# Mutating a nanobody against an Aeromonadaceae ABM domain protein

A helical proline, ringed by side chains from all three of the nanobody's complementarity-determining regions (CDRs), marked the modelled binding site on the target, an ABM domain-containing protein from Aeromonadaceae. All structures and effects on binding described here were computed rather than measured, and are at best plausible estimates.

Target sequence: MIKVIIERHIAEGLEKAYQEKIRALMLQITDRPGFLKGDAYRDVHHPNHFYVISNWENIECWERWQSSPGRQQLLGELAPFMESDEKCTVLALKVSYEAQPAKYARPTQTYSY

Starting nanobody: QVQLQESGGGLVQAGGSLRLSCAASGSTSGIRGMGWYRQAPGKQRELVAHSISGFPPIYADSVKGRFTISRDNAKNTVYLQMNSLKPEDTAVYYCNAITVSSSNKPSYYWGQGTQVTVSS

A model of the two together, with the target as the first chain:
Amino acid sequence: MIKVIIERHIAEGLEKAYQEKIRALMLQITDRPGFLKGDAYRDVHHPNHFYVISNWENIECWERWQSSPGRQQLLGELAPFMESDEKCTVLALKVSYEAQPAKYARPTQTYSY
Amino acid sequence: QVQLQESGGGLVQAGGSLRLSCAASGSTSGIRGMGWYRQAPGKQRELVAHSISGFPPIYADSVKGRFTISRDNAKNTVYLQMNSLKPEDTAVYYCNAITVSSSNKPSYYWGQGTQVTVSS
Repeated sequence: MIKVIIERHIAEGLEKAYQEKIRALMLQITDRPGFLKGDAYRDVHHPNHFYVISNWENIECWERWQSSPGRQQLLGELAPFMESDEKCTVLALKVSYEAQPAKYARPTQTYSY
Repeated sequence: QVQLQESGGGLVQAGGSLRLSCAASGSTSGIRGMGWYRQAPGKQRELVAHSISGFPPIYADSVKGRFTISRDNAKNTVYLQMNSLKPEDTAVYYCNAITVSSSNKPSYYWGQGTQVTVSS
């Protein structure tokens, strides 16, 4: 499982229009092979800074989407709202901790790498 | 490169009307949006209205119902019809153009600004 963090800086005054546009476009990603989850965030201290954080089954599924004509069309539709290129960060899961009763947070399986 | 030339600013009484124009020249084929921002003395620049291709017109709440943005794509020109003007509309109005390259890279261009003064 991988996590992809996309940071976008939206031009002043275009934030609301961007949010409407991205909401519609995100519905198109939910059927992509290997897509697991996506969340949209706004930086609480920089109201024109937005994040999309998504989980994918593996890096190959993400790279297939990233290079697809569909993603290029999505970027073309978003570009007029952005003041610069998006920043993309791809992360592999290393370890997880949970805030449950402190009895557990250990994996049930061993990773082999 | 894109150059922007504003016109139509001036002095008008409250309740009056003005029409701003902004013509784009240079490398205009990549223009995906044109719009208007304004800056009053001692304030930050704020959006007034924007016209992005394929998207409904965007207006600041303070001008909705009074201002209308329109474009003539053949002339690469954007217009701002300002009706029911108020003293608080007094500002320098800046034309903005947004280009998007074939690689989906945005660029922003600004005009020199035109003064709008609304007297009470």

Residues are numbered sequentially along each chain, without an antibody numbering scheme. The proline, target P80, initially lay against binder R32, I52, I98 and V100. CDR2 also covered target L14, A17, K21 and F81, while CDR3 reached from target Q72 to D85. Binder framework residues Y37 and L47 met the target loop at E12 and G13. Each round mutated the best design so far, called the incumbent, and was judged against it.

## Round 1: F55K/N104L

The double mutant F55K/N104L came out far behind the starting design in the prediction. In CDR2, F55 had rested against target A17, K21 and F81. In CDR3, N104 had touched target L75 and G76 and hydrogen-bonded to the backbone of Q72. Lysine lacks the broad aromatic face and leucine cannot form that bond, so either loss may have mattered. The variant could not be placed reliably and was discarded.

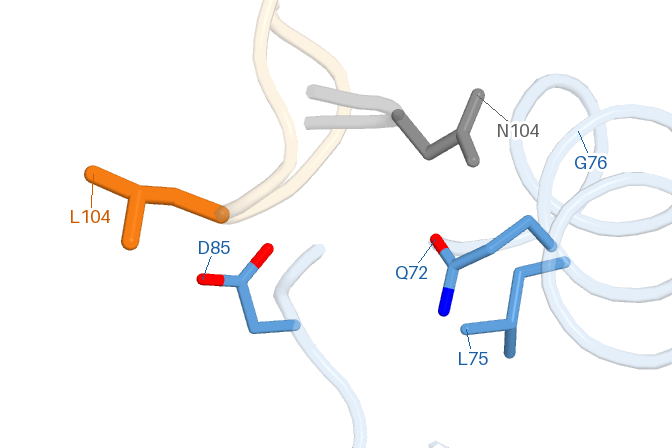
N104L is overlaid on the earlier pose near target Q72, L75, G76 and D85, with the old side chain gray, the new one orange and target residues blue. These views use one predicted model apiece and draw its polar contacts as dashes; the text goes by what most predictions agree on, which may be fewer bonds.

## Round 2: I52R/K105M

I52R/K105M underperformed severely in silico. I52 in CDR2 had occupied a nonpolar patch formed by target L14, P80 and F81, and K105 in CDR3 had made a salt bridge with target D85. No trustworthy complex emerged for the variant. Putting a charge on that patch was a plausible cause, although its effect could not be separated from removal of the salt bridge.

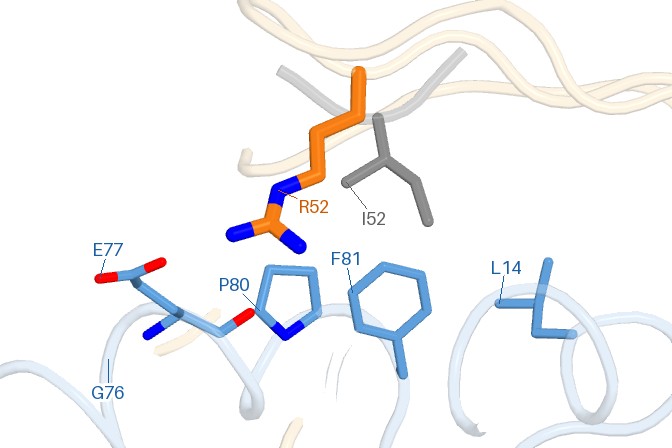
I52R is superimposed on the earlier pose beside target L14, P80 and F81.

## Round 3: R32F

R32F, in CDR1, was expected to hurt binding greatly. The arginine had leaned on target P80 and donated a hydrogen bond to the backbone of G76. Phenylalanine could in principle stack on a proline, but it offers neither the polar tip nor the flexibility of arginine. The mutant's position on the target was uncertain, leaving this explanation tentative.

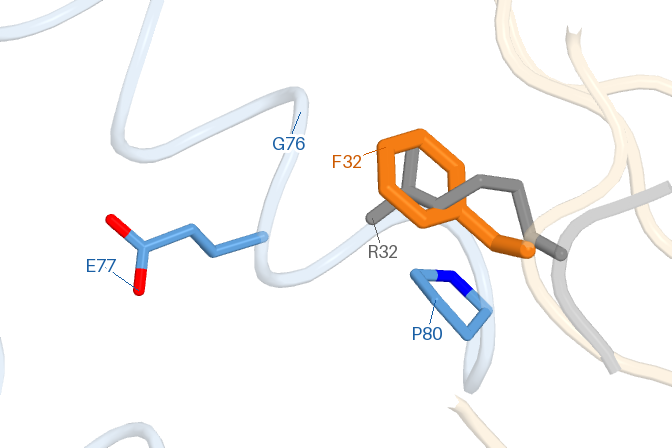
R32F is shown with target G76, E77 and P80.

## Round 4: I52F

With I52F, the nanobody fell far behind in the prediction, and the starting design remained the incumbent. The isoleucine's fit against target L14, P80 and F81 gave way to an ill-defined binding mode. Since phenylalanine is also nonpolar, hydrophobicity alone was apparently insufficient here, and the ring may have been too large for the space.

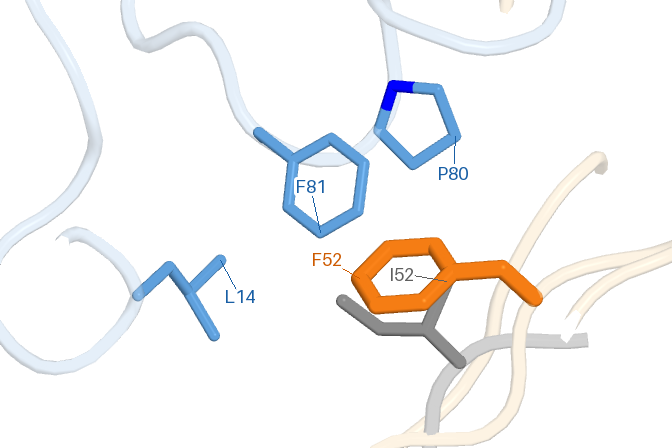
I52F is drawn next to target L14, P80 and F81.

## Round 5: G54N/K105H

G54N/K105H outperformed the starting design in silico and became the incumbent. H105 still lay against target D85, with a hydrogen bond replacing the lysine's salt bridge, which suggested that a compact polar partner could serve this aspartate. Position 54 in CDR2 had no persistent contact with the target as either glycine or asparagine. It might have influenced the loop's shape, however, so neither mutation could be credited alone.

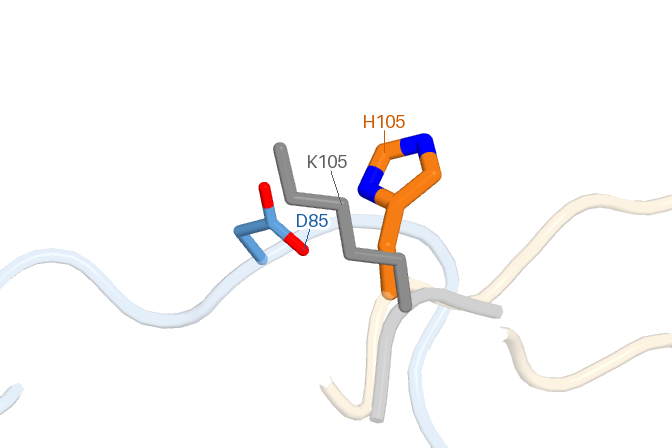
K105H is shown beside target D85.

## Round 6: I98V

I98V came out ahead in the prediction and was carried forward. This CDR3 side chain became one carbon smaller but stayed in touch with target P80. Elsewhere, binder Y37 gained close contact with target E12, and target L14 exchanged its contact with binder I52 for one with I58. The smaller residue may have let the nanobody settle differently on the site.

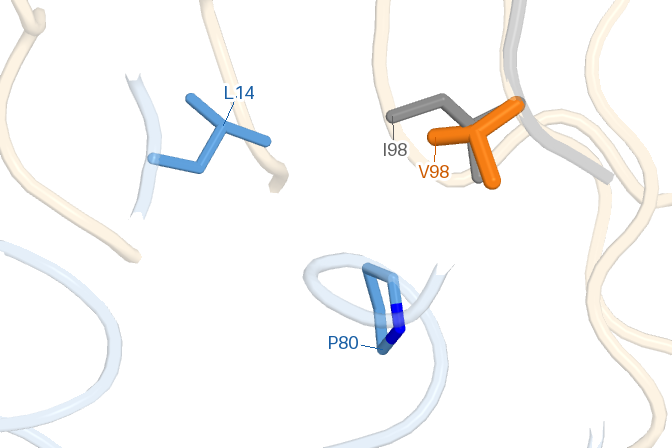
I98V appears with target L14 and P80.

## Round 7: Y108H

Y108H, also in CDR3, was expected to help binding and joined the incumbent. By this stage the tyrosine had been touching target A11 and E83 and hydrogen-bonding to the backbone of P80. Histidine kept the E83 contact, gave up A11 and bonded to the backbone of target M82 instead. Its shorter reach perhaps suited the main chain of this target loop better.

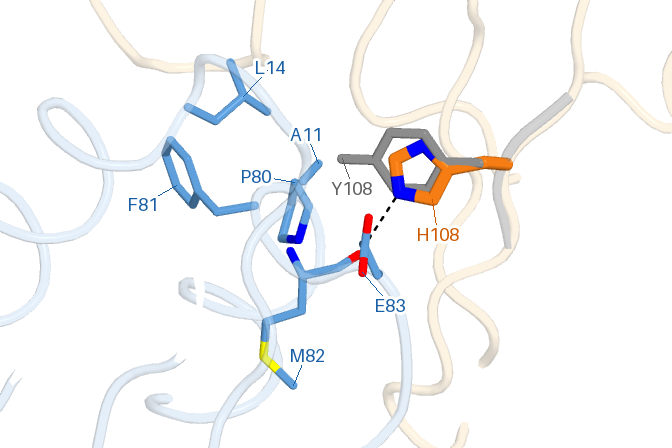
Y108H is shown among target A11, P80, M82 and E83.

## Round 8: P106E

The prediction put P106E far behind the incumbent. The CDR3 proline had nestled against target M82 and S84. Glutamate touched target A79 and M82 and formed a backbone hydrogen bond with D85, but it also brought its negative charge close to that aspartate. Both repulsion and the loss of proline's rigidity could have contributed.

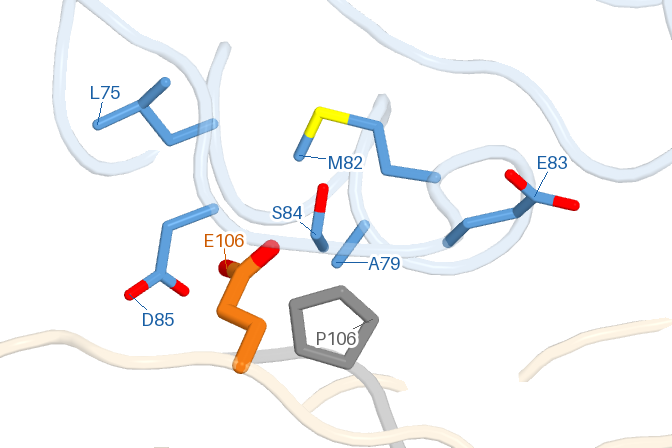
P106E is drawn with target A79, M82, S84 and D85.

## Round 9: F55Y/V98I

F55Y/V98I finished about level with the incumbent in silico and was not adopted. Y55 retained the contacts with target A17 and F81, trading the one with K21 for a hydrogen bond to E20. The restored I98 met target P80, as valine had. Either the tyrosine offset a cost of reversing round 6, or the choice at position 98 mattered little in this background.

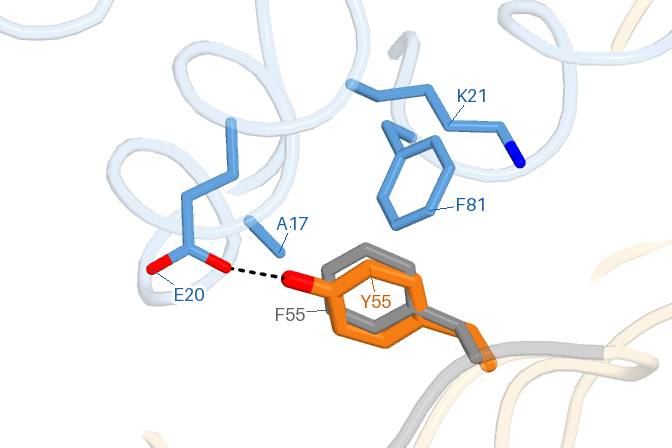
F55Y is shown near target A17, E20, K21 and F81.

## Round 10: P106Y

P106Y underperformed by a wide margin in silico. The tyrosine kept the proline's contacts with target M82 and S84, added E83, and hydrogen-bonded to the backbone of E83, S84 and D85. Meanwhile, binder H105 lost its hydrogen bond to target D85, and packing was lost between binder Y37 and target E12 and between binder N104 and target G76. The local gains seemed to come at the expense of the wider interface.

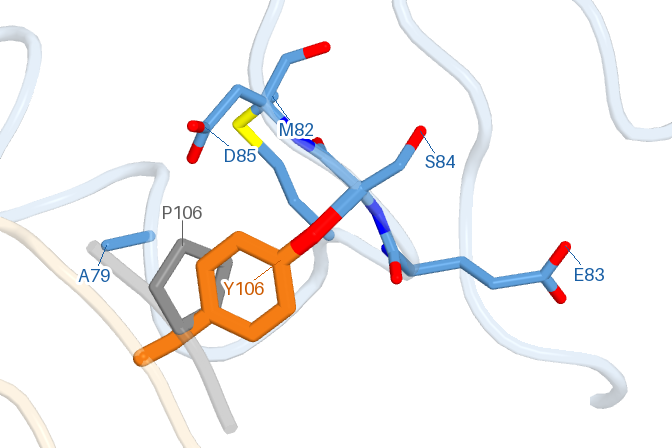
P106Y appears alongside target M82, E83, S84 and D85.

## Round 11: I52E

I52E was expected to hurt binding severely. In the incumbent, I52 sat against target P80 and F81, whereas the mutant had no dependable modelled orientation. A carboxylate would be costly to bury against those nonpolar rings. Together with the arginine and phenylalanine variants, this pointed to a preference for a moderately sized aliphatic residue.

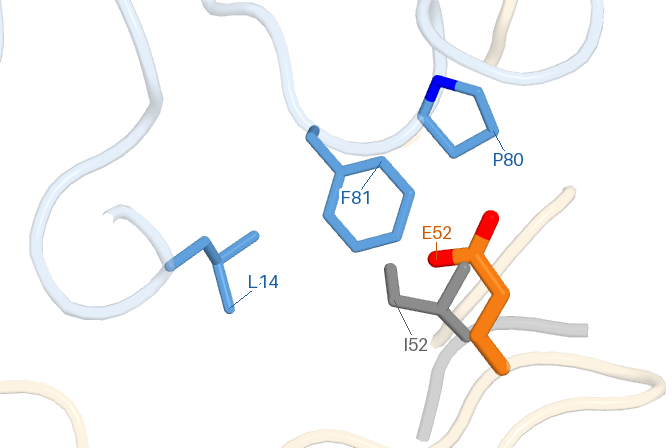
I52E is laid onto the earlier pose with target L14, P80 and F81.

## Round 12: R32V/H50N

R32V/H50N came out behind in the prediction, though less drastically than I52E. R32 no longer showed its initial hydrogen bond in the incumbent, and valine preserved its remaining contact with target P80. In CDR2, N50 touched target L14 just as histidine had. The unchanged partners did not explain the decline, and neither mutation was tested alone.

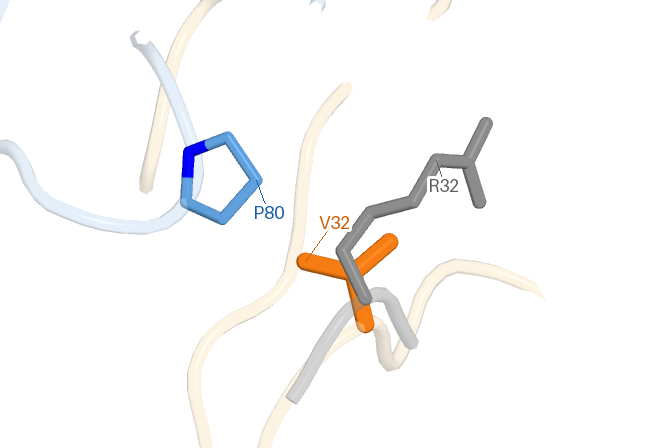
R32V is shown beside target P80.

## Round 13: P106R

In silico, P106R greatly underperformed the incumbent. Arginine extended the proline's footprint from target M82 and S84 to A79 and D85, with a hydrogen bond to the S84 backbone and a salt bridge to D85. However, binder H105 ceased to lie closely against target D85, as did binder Y37 against target E12. Because opposite charges and an aromatic ring had all fared poorly at position 106, loss of proline's compact, rigid shape was the likeliest common cause.

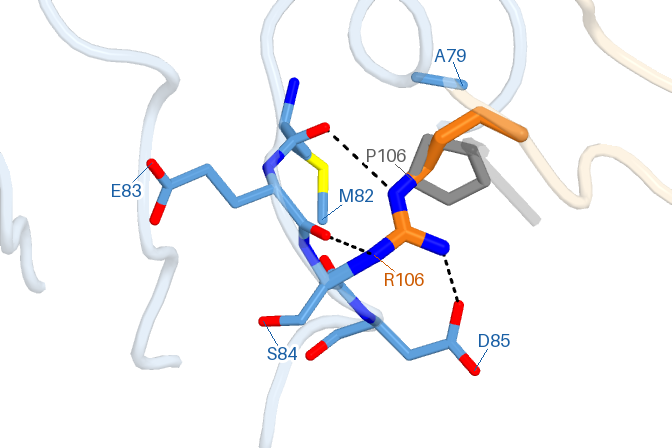
P106R is drawn among target A79, M82, S84 and D85.

## Round 14: F55Y

F55Y on its own was expected to leave binding essentially unchanged, and the incumbent kept its phenylalanine. As in round 9, the ring stayed on target A17 and F81, while a hydrogen bond to E20 replaced the K21 contact. The hydroxyl thus appeared neutral, which implied that V98I had also made little difference in that round.

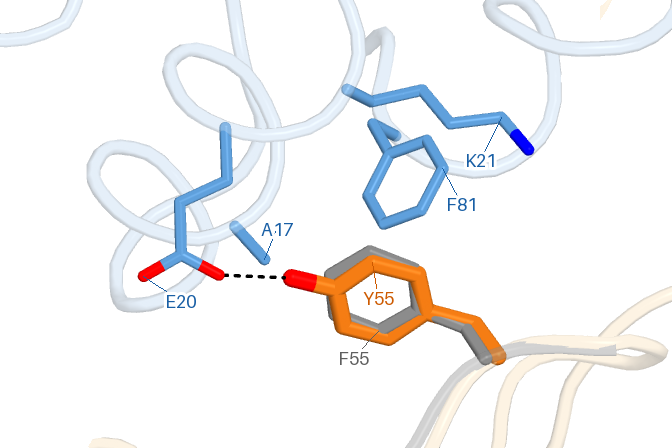
F55Y appears with target A17, E20, K21 and F81.

## Round 15: F55R/P106F

F55R/P106F landed far behind in the prediction, without a credible arrangement on the target. It removed both the aromatic ring that met target A17, K21 and F81 and the proline that met M82 and S84. Earlier replacements of P106 suggested that the latter change could have sufficed, so the effect of arginine at position 55 remained unresolved.

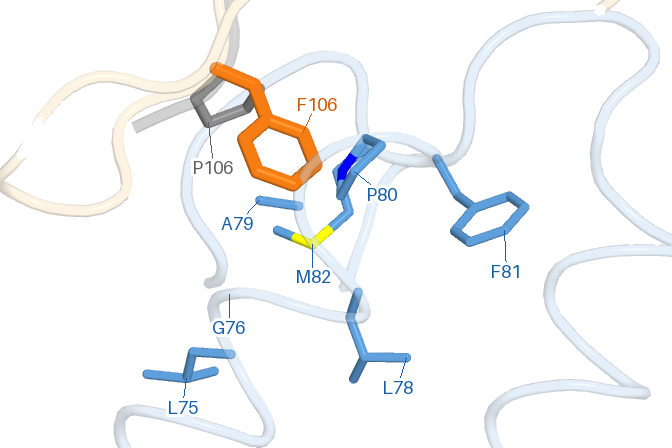
P106F is overlaid on the earlier pose near target L75, A79, P80 and M82.

## Round 16: V100M/N104S

V100M/N104S underperformed heavily in silico and was set aside. V100 had covered target A79 and P80, whereas methionine reached G76 and A79 and left the proline. Serine at position 104 kept the contact with target L75 but lost G76 and the hydrogen bond to the Q72 backbone, perhaps because it was too short. A new contact between binder P106 and target A79 evidently did not compensate, and either mutation could have driven the decline.

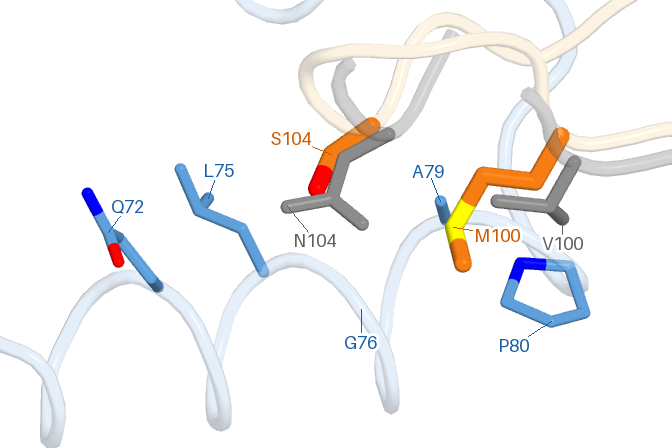
V100M and N104S are shown with target Q72, L75, G76, A79 and P80.

## The resulting design and the target's preferences

The best design was the incumbent from round 7, carrying G54N/I98V/K105H/Y108H. It came out far ahead of the starting nanobody in the prediction, with a confidently modelled interface.

Final nanobody: QVQLQESGGGLVQAGGSLRLSCAASGSTSGIRGMGWYRQAPGKQRELVAHSISNFPPIYADSVKGRFTISRDNAKNTVYLQMNSLKPEDTAVYYCNAVTVSSSNHPSHYWGQGTQVTVSS

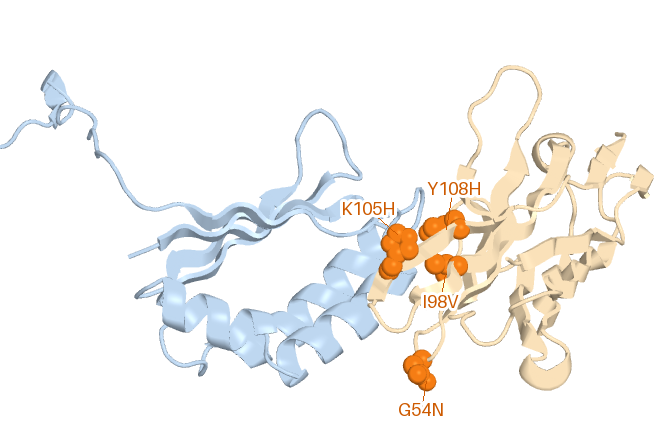
The whole final complex is shown with the target pale blue, the binder pale orange and side chains that differ from the start as orange spheres.

The predictions favored compact aliphatic side chains around target P80 and F81: isoleucine at binder position 52, valine at 100, and valine at 98, where isoleucine was later tolerated. An aromatic ring at binder position 55, either phenylalanine or tyrosine, suited target A17 and F81. Binder R32 stayed on target P80, while Y37, L47, H50 and I58 covered the target stretch from E12 to A17, although Y37, L47 and I58 were never varied.

Along CDR3, the favored design combined proline at 106 with modestly sized hydrogen-bonding residues: N104 for the target Q72 backbone, H108 for the M82 backbone and H105 for D85. Evidence for binder positions 50, 54, 100, 104 and 105 came only from paired mutations.

The predictions argued against charge or aromatic bulk at position 52, phenylalanine at 32, every tested replacement of P106 and, less certainly, a positive charge at 55. Overall, they favored preserving the close nonpolar fit and the CDR3 proline over adding hydrogen bonds or salt bridges with larger side chains.